# Shaping a nanobody against phosphoribosyl-ATP pyrophosphatase

The target is phosphoribosyl-ATP pyrophosphatase, an enzyme of histidine biosynthesis. The site on it is largely helical, mixing many acidic side chains with nonpolar and aromatic ones.

Target sequence: MNDDAPDPADADPAPAPADAEQTPDSEILDDLFAVIESRKAELPADSYTASLFTHEKGDNAVLEKLGEETTELVLAAKDDDTEEIAHEAADIVYHMLVLLSMKGMDLEDLRRELQERY

Starting nanobody: QLQLVETGGGLVKPGGSLRLSCVVSGFTSTNYFLAWVRQAPGKELEWVSSILRSDGLTYYEDSVKGRFTISTDNAKNTLYLQMSSLKPEDTAVYYCARATPINPNDVSRMSHWGQGTQVTVSS

In silico complex, binder last:
């Protein structure tokens, strides 16, 4: 689900930037998960996400990436590299969502667990 | 902080070859995508190719398949674009950038852009 309204062929100013202040998008995880599910269902060629679902290692491909990304996050944190921390954290979240999809789970499962701990 | 610097651009005749380099510094990890993106005069940015540095997984825009090869030498922290069978329409400034796993060909989600290197293909 993309929150950007597509412009007509002749650009007009109707779809102003979603917010001039760039507020946090509370639906970003839903949008990301929907894209992941679409790639799982369609398996388009030239898609990294699709390649994870068809990987010869099965779900180990994603599990290995999670381990690697977590190590990268730890190293970035030790270096106080805030830009890289954000990148590694986002990569972890992405691969975690892929894993949920592989296990037949959805984002609601994650939200329910977080809600219980909040 | 991750920094990317392109080199290797120049003037070449149609049908010729050229190899671009992008030197990666400020970050030792290889577990991410890098991409080549180009901008022809008066045109928008056009994705060319992406590679996952750690795995060597590659993706190419259709018009360059079979002519361009993306690769990395991770020991030298360098990304390459080997261009062959060059055409005048390949004339552009070529950039390297960091791409995301979900959309490694989506220019709007790329970051850490290099300064670019000019490639000119003309008689």
């Amino acid at each position: 689900m993309n929150d950007d309204a597509p412009d007509p062929a002749d650009a007009d100013p109707a779809p102003a930037p979603a917010d001039a202040e760039q507020t946090p998008d509370s639906e970003i995880l839903d949008d990301l998960f929907a894209v992941i599910e679409s790639r799982k269902a369609e398996l388009p060629a030239d898609s990294y996400t699709a390649s994870l679902f068809t990987h010869e290692k099965g779900d180990n491909a994603v599990l290995e990436k999670l381990g690697e990304e977590t190590t990268e996050l730890v190293l970035a944190a030790k270096d106080d590299d805030t830009e890289e921390i954000a990148h590694e954290a986002a990569d972890i979240v992405y691969h975690m969502l892929v894993l949920l999809s592989m296990k037949g789970m959805d984002l609601e499962d994650l939200r329910r667990e977080l809600q219980e701990r909040y | 902080q991750l920094q990317l610097v392109e080199t290797g651009g120049g003037l070449v005749k149609p049908g010729g070859s050229l190899r671009l380099s992008c030197v990666v510094s400020g970050f030792t990890s290889t577990n991410y995508f890098l991409a080549w993106v180009r901008q022809a005069p008066g045109k928008e940015l056009e994705w060319v190719s992406s590679i996952l540095r750690s795995d060597g997984l590659t993706y190419y825009e259709d018009s360059v398949k079979g002519r361009f090869t993306i690769s990395t030498d991770n020991a030298k922290n360098t990304l390459y674009l080997q261009m062959s069978s060059l055409k005048p329409e390949d004339t552009a400034v070529y950039y390297c950038a960091r791409a995301t796993p979900i959309n490694p060909n989506d220019v709007s989600r790329m970051s850490h852009w290099g300064q670019g290197t000019q490639v000119t293909v003309s008689s």

Both the structures and the verdicts on binding come from computation, not measurement. Numbering runs sequentially along each chain rather than following an antibody scheme. Each mutant carries replacements in the binder and is compared with the template, the best design so far.

## S29N/D55Q/H112A

What happens when one polar residue changes in each binding loop, or CDR?

Result: The mutant is a poorer predicted binder, so the template stays. In the template, S29 hydrogen-bonds to target E72, D55 forms a salt bridge with target K65, and H112 hydrogen-bonds to target E83. Glutamine lacks aspartate's charge and alanine has no polar side chain, but the mutant cannot be placed reliably, leaving its contacts unknown.

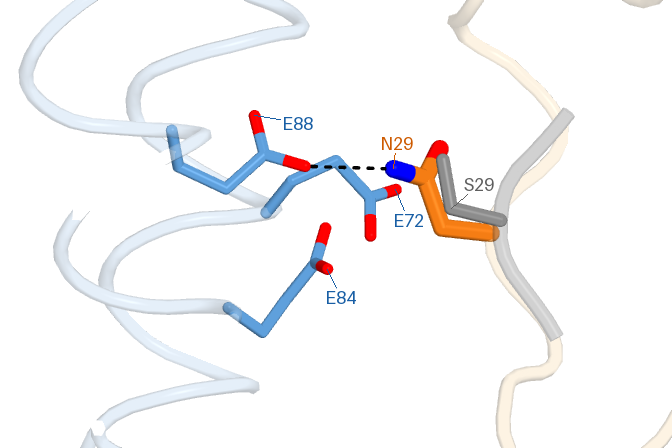
Binder S29N, with the old side chain gray, the new one orange, and target E72, E84 and E88 blue. The close-ups each come from a single predicted structure, whose polar contacts are dashed; the description keeps to bonds found in a majority of the models.

## L52W/Y59K

How do a tryptophan and a lysine fare in CDR2?

Result: The calculation disfavors the pair, which is dropped. Binder L52 and Y59 both rest against target Y48, and Y59 also hydrogen-bonds to its backbone. Extra bulk or charge may disturb this fit, though no dependable pose emerges to show how.

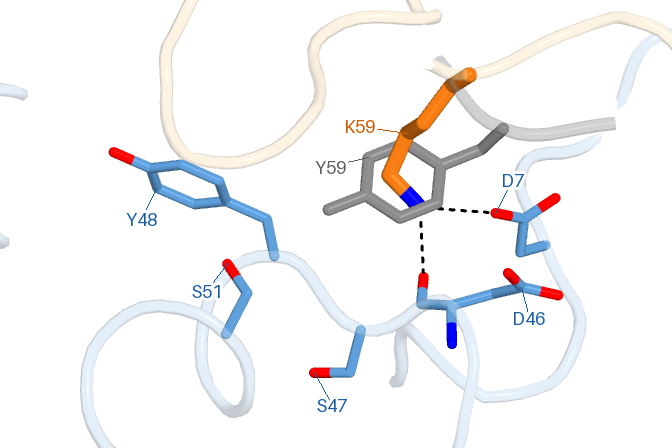
Binder Y59K beside target D46, S47, Y48 and S51.

## P104T

What does exchanging a CDR3 proline for threonine do?

Result: It is predicted to stabilize the complex, and this mutant becomes the template. Binder P104 has no lasting contact, and T104 only grazes target D46 and Y48. The binder shifts, however: its F27 reaches target H87, and its S29 hydrogen-bonds to target E84 and E88, while its R98 loses a salt bridge to target E84. The benefit may be indirect, arising from a less constrained backbone.

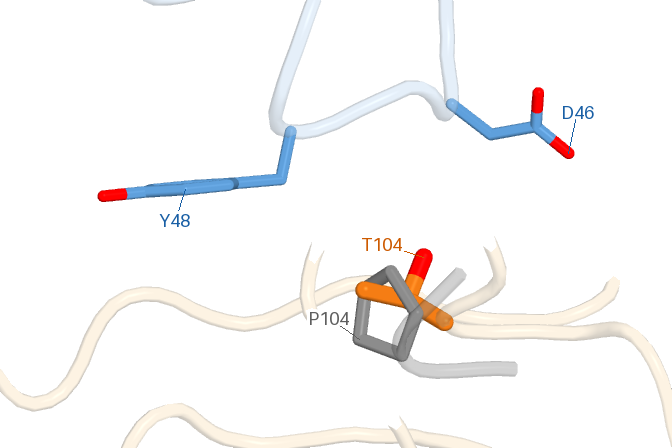
Binder P104T beside target D46 and Y48.

## Y32W/S54L/L57F

How does the site respond to larger, more hydrophobic side chains?

Result: This is a far poorer predicted binder and is discarded. Template Y32 brushes target H87, binder S54 hydrogen-bonds to target K65, and binder L57 lies against target Y48. Leucine cannot reproduce serine's bond, and the larger rings may crowd their neighbors. Without a trustworthy pose, both remain guesses.

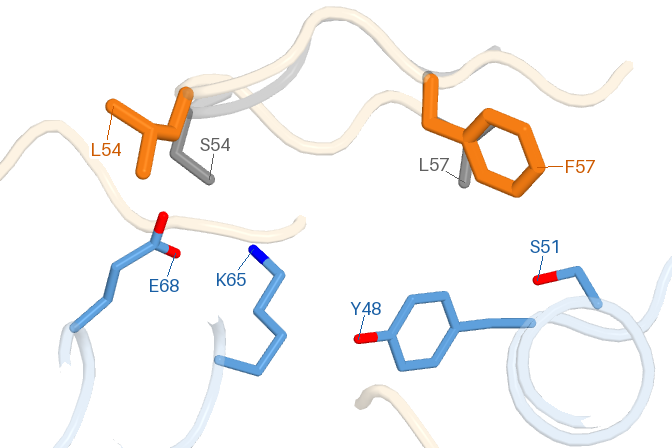
Binder L57F and S54L with target Y48, S51, K65 and E68.

## G56S/T104P

What if proline returns to CDR3 alongside a serine in CDR2?

Result: The mutant is disfavored by the calculation, and T104 stays. Neither new residue holds a steady contact. Binder F27 and S29 lose the contacts gained with threonine, while binder R98 recovers its bridge to target E84. This reversal points toward proline, although G56S may contribute.

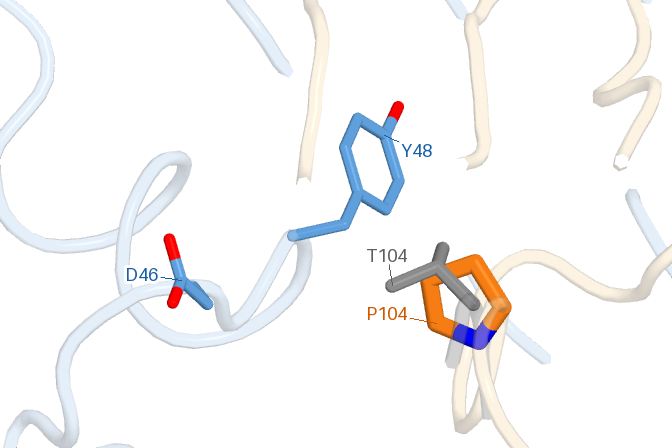
Binder T104P near target D46 and Y48.

## N105G

What follows from removing this CDR3 side chain?

Result: The replacement is predicted to destabilize the complex and is not kept. Binder N105 lightly touches target D46, whereas glycine makes no lasting contact and the pose moves. So small a lost contact explains little; glycine may leave the loop too flexible.

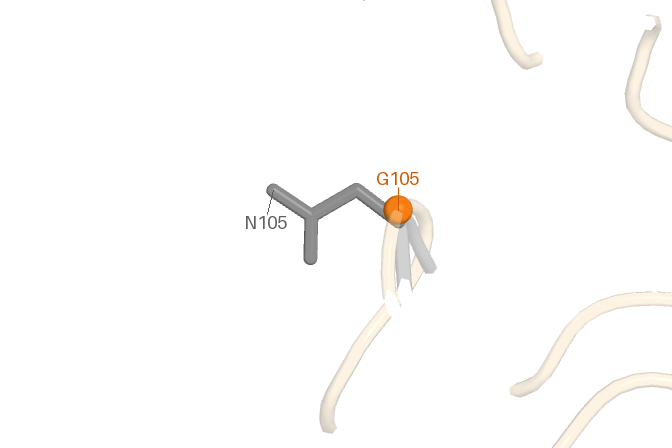
Binder N105G, with the old binder laid onto the new pose.

## F27N/R98L

What happens when CDR1 gives up a ring and CDR3 a charge?

Result: Predicted binding is essentially unchanged, and the template stays. Binder F27 lies against target E84 and H87, while N27 only skims target D81 and E84. Binder L98 loses arginine's hydrogen bond and packing with target H87. In the shifted pose, binder Y32 bonds to and leans on target E84, which may compensate.

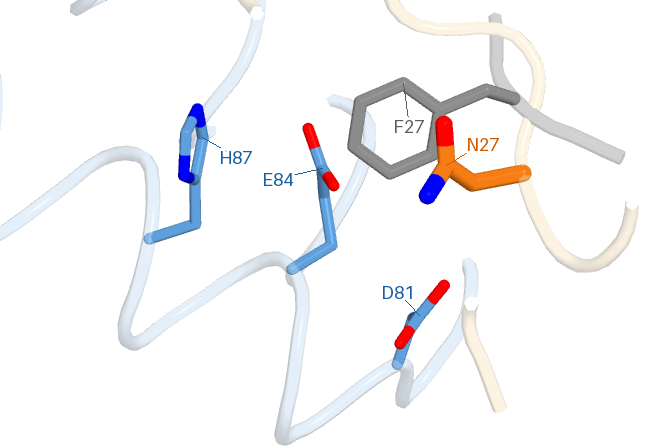
Binder F27N with target D81, E84 and H87.

## N103D

How does a negative charge fare at this CDR3 position?

Result: The calculation disfavors it, so N103 remains. The asparagine scarcely reaches target R39, while aspartate forms a salt bridge with it and the pose shifts. That gain does not explain the outcome. Added negative charge may be costly against such an acidic target.

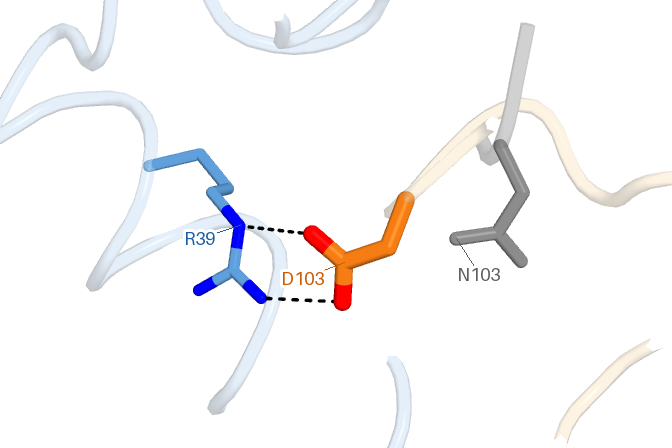
Binder N103D beside target R39.

## R98H/I102L

What do histidine and leucine bring to CDR3?

Result: The mutant is a far better predicted binder and becomes the template. Binder H98, like arginine, hydrogen-bonds to and rests on target H87. Binder L102, like isoleucine, nestles among target L32, V35, I36, T49 and Y94, with its backbone bonded to target R39.

The gains appear elsewhere as the pose shifts, including a backbone hydrogen bond from binder L2 to target E83 and framework packing on target P13 and P17. The new shapes may seat the binder better, but neither replacement can be credited alone.

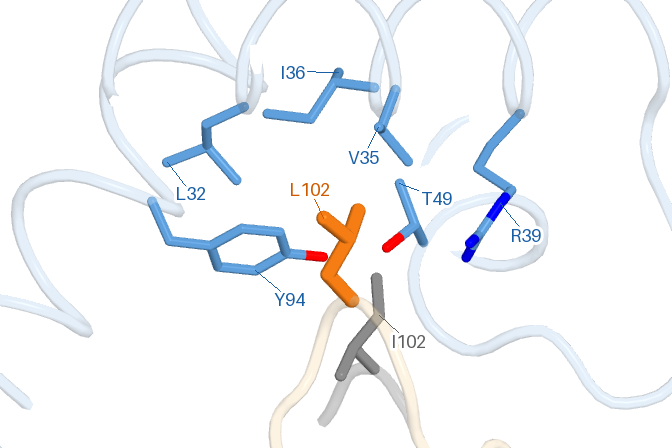
Binder I102L among target L32, V35, I36, R39, T49 and Y94.

## L102V

Does a shorter side chain matter in this nonpolar pocket?

Result: The calculation has no clear preference, and L102 stays. Valine loses touch with target I36 and T49 but keeps target L32, V35 and Y94, plus the backbone bond to target R39. Those shared contacts appear sufficient.

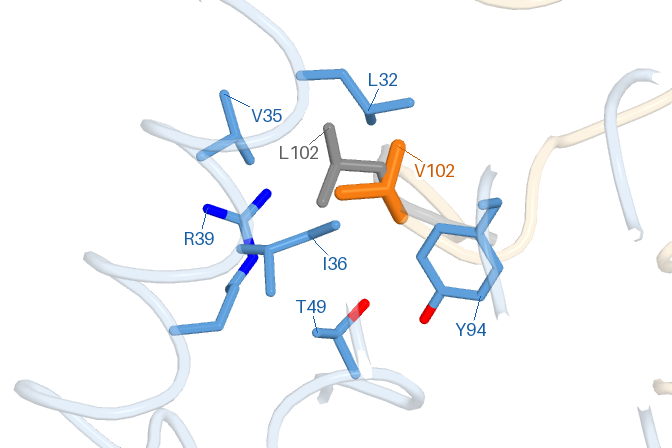
Binder L102V among target L32, V35, I36, R39, T49 and Y94.

## H98R/T104P/R109H

What if two starting residues return, together with histidine at 109?

Result: The combination is strongly disfavored by the calculation and is dropped. Binder R98 trades histidine's hydrogen bond to target H87 for a salt bridge to target E84. Binder P104 loses the bond that T104 now makes to the target D46 backbone, while position 109 stays peripheral. The shifted binder also loses the contacts of its Q1, L2 and F27 with target E83, which may outweigh the new bridge.

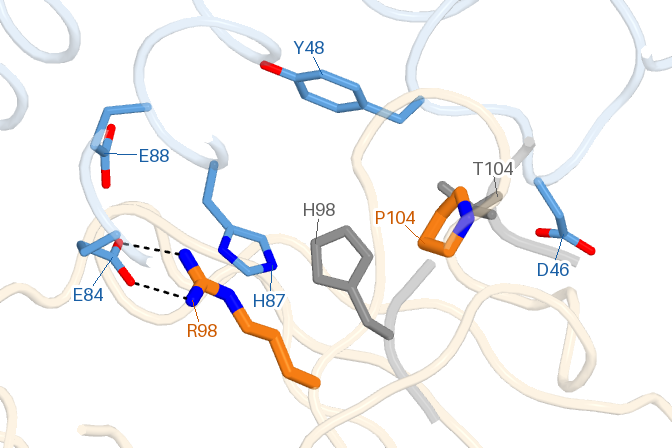
Binder H98R and T104P with target D46, Y48, E84, H87 and E88.

## S29N/Y32S

How does CDR1 respond when one side chain grows and another shrinks?

Result: The pair is predicted to destabilize the complex greatly, and the template stands. Binder N29 still contacts target E72 and E88 but lacks serine's backbone bond to target E84. Binder S32 loses tyrosine's packing against target H87. Other contacts with target E83 and E84 also vanish, suggesting that the whole loop sits less well.

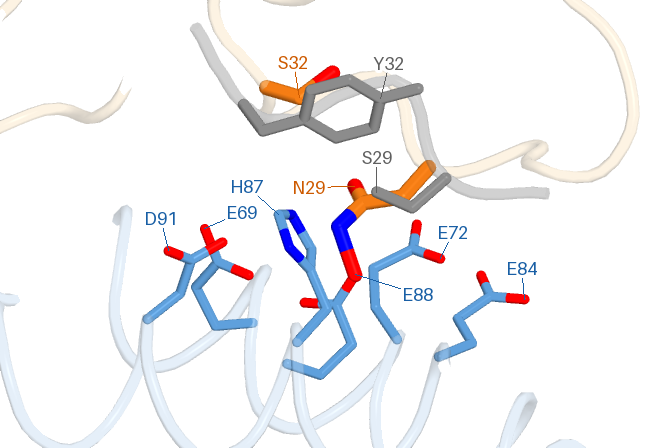
Binder S29N and Y32S with target E72, E84, H87 and E88.

## S111Y

What does a large ring do late in CDR3?

Result: It gives a poorer predicted binder, so S111 stays. Both side chains lie against target D19, but hydrogen bonds disappear between binder L2, N31 and H98 and target E83, E68 and H87, respectively. Accommodating the ring may strain these other contacts.

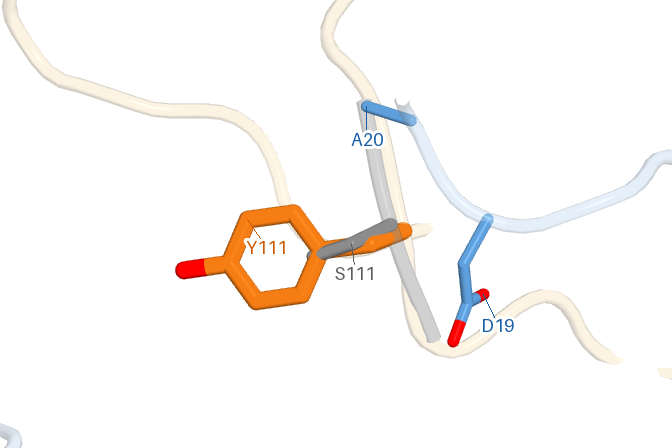
Binder S111Y beside target D19 and A20.

## G26E/F33S/P101S

What comes of introducing a glutamate and two serines?

Result: The calculation heavily disfavors this mutant, which is set aside. Template G26 sits at the edge of target D81 and E84, where glutamate could be repelled. Binder F33 and P101 both press on target Y48, and P101 also on target Y94; serines offer these rings little surface. The mutant's placement is too uncertain to test either explanation.

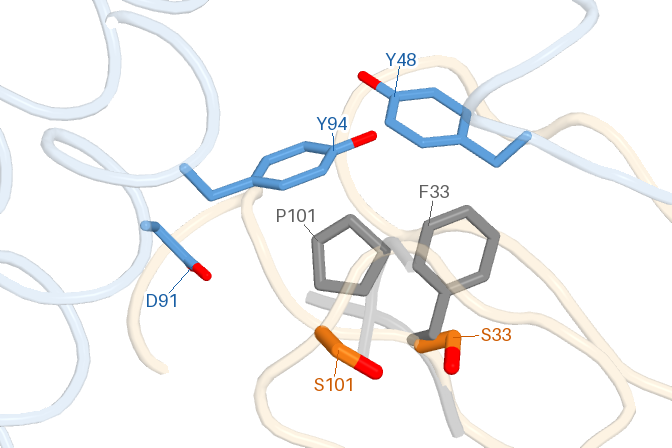
Binder P101S and F33S, with the mutant laid onto the template's pose, near target Y48, D91 and Y94.

## Y32N

What happens when this CDR1 tyrosine alone becomes asparagine?

Result: The change is predicted to destabilize the complex, and Y32 is retained. Tyrosine rests on target H87, whereas asparagine finds no steady partner. Binder N31 also loses its bonds to target E68 and E69, so the ring may both supply packing and position its neighbor.

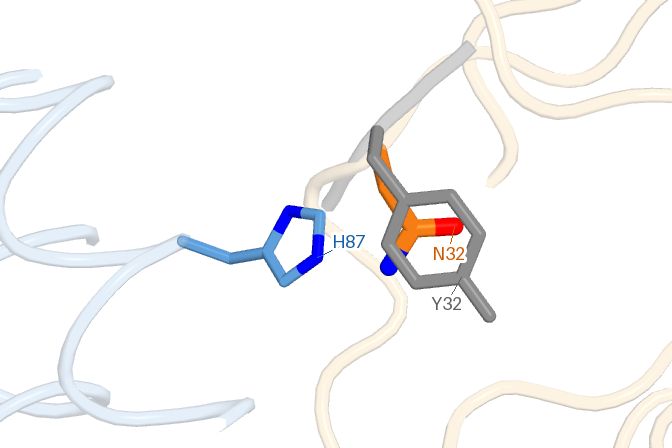
Binder Y32N beside target H87.

## Y32K/H98T

How do lysine and threonine fare at these CDR1 and CDR3 positions?

Result: A much poorer predicted binder emerges, and the template holds. Binder K32 preserves packing against target H87 and adds a salt bridge to target E88. Binder T98, however, loses histidine's hold on target H87, and contacts with target E83 fall away as the pose moves. The added charge pair apparently cannot offset these losses.

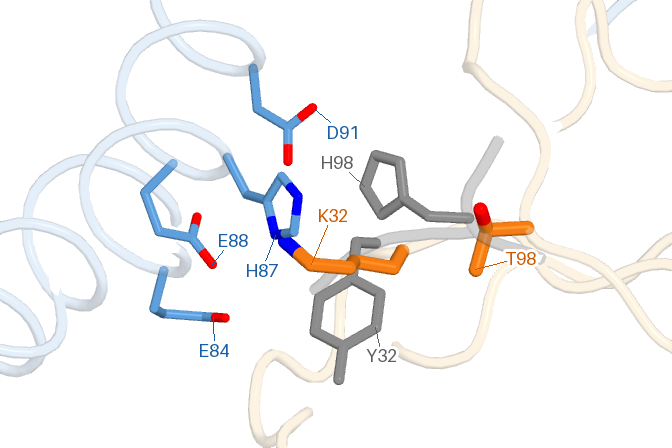
Binder Y32K and H98T with target E84, H87, E88 and D91.

## Y59N

What does a small amide do in place of this CDR2 ring?

Result: It is sharply disfavored by the calculation, so Y59 stays. Tyrosine lies against target D46 and Y48; asparagine gains hydrogen bonds to the former but leaves the latter. Binder P101 and L102 also lose their backbone bonds to target T49 and R39, and binder D62 nears the like-charged target D46. The ring may help hold the binder so that CDR3 seats properly.

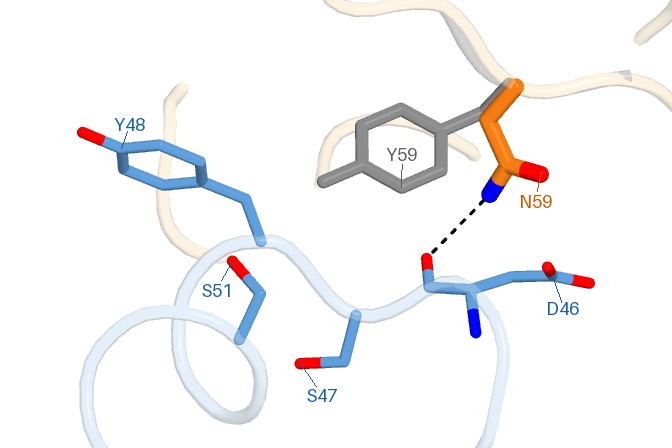
Binder Y59N with target D46, S47, Y48 and S51.

## P101F/T104P/R109H

What if CDR3 takes phenylalanine at 101, proline at 104 and histidine at 109?

Result: The calculation favors this mutant, making it the template. Binder F101 keeps proline's packing against target Y48 and Y94 and extends to target D91 and H95, though a backbone bond to target T49 goes. Binder P104 gives up threonine's bond to target D46, and binder H109 has no lasting contact.

T104P/R109H also appears in the strongly disfavored mutant containing H98R. The contrast suggests value in adding F101, keeping H98, or both, but no mutant isolates the phenylalanine.

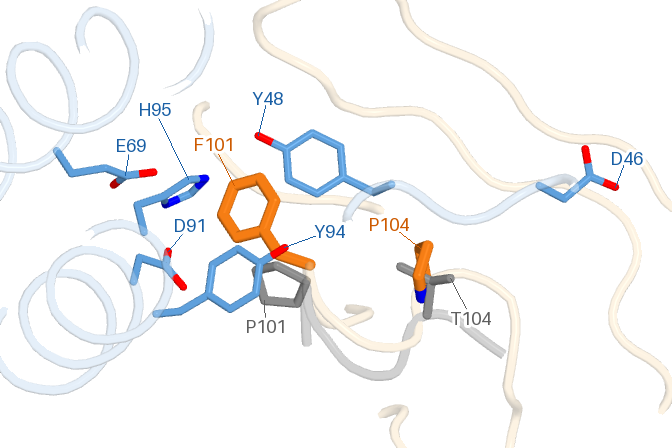
Binder P101F and T104P with target D46, Y48, D91, Y94 and H95.

## The final design: R98H/P101F/I102L/R109H

This last template is the best overall, a far better predicted binder than the start, with a confidently modelled interface. Position 104 ends as the original proline.

Final sequence: QLQLVETGGGLVKPGGSLRLSCVVSGFTSTNYFLAWVRQAPGKELEWVSSILRSDGLTYYEDSVKGRFTISTDNAKNTLYLQMSSLKPEDTAVYYCAHATFLNPNDVSHMSHWGQGTQVTVSS

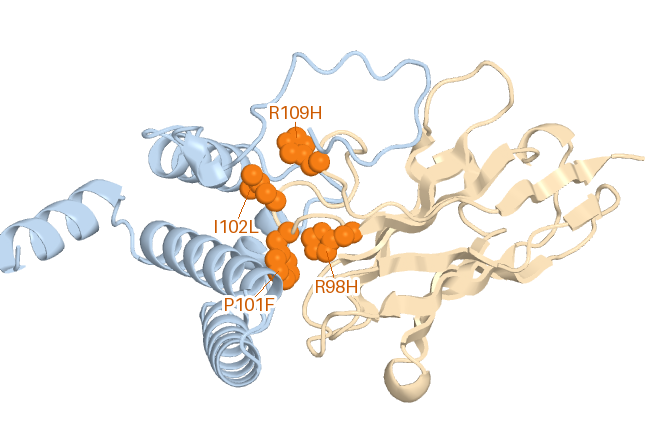
The final complex, with the target pale blue, the binder pale orange, and side chains that differ from the start as orange spheres.

## What this target wants from a binder

The predictions favor a hydrophobic center in CDR3. Binder position 102 suits an aliphatic side chain against target L32, V35 and Y94, with leucine and valine about equal. The best design adds an aromatic F101 against target Y48, Y94 and H95. Binder F33, L57 and Y59 surround target Y48, and the clearest evidence among them supports tyrosine over a small amide at 59.

Around target H87, the models favor binder Y32 and H98, although histidine's support comes only from combined replacements. Polar residues complete the modelled interface: binder S29 bonds to target E84 and E88, binder N31 to target K65, E68 and E69, and binder S54 and D55 to target K65. Neutral asparagine is preferred to aspartate at binder 103, facing target R39.

The calculations discourage small polar residues at binder 32 and 59, glycine at 105 and a bulky ring at 111. They also caution against judging a replacement by a new salt bridge or hydrogen bond, since several mutants gain one and are still poorer predicted binders.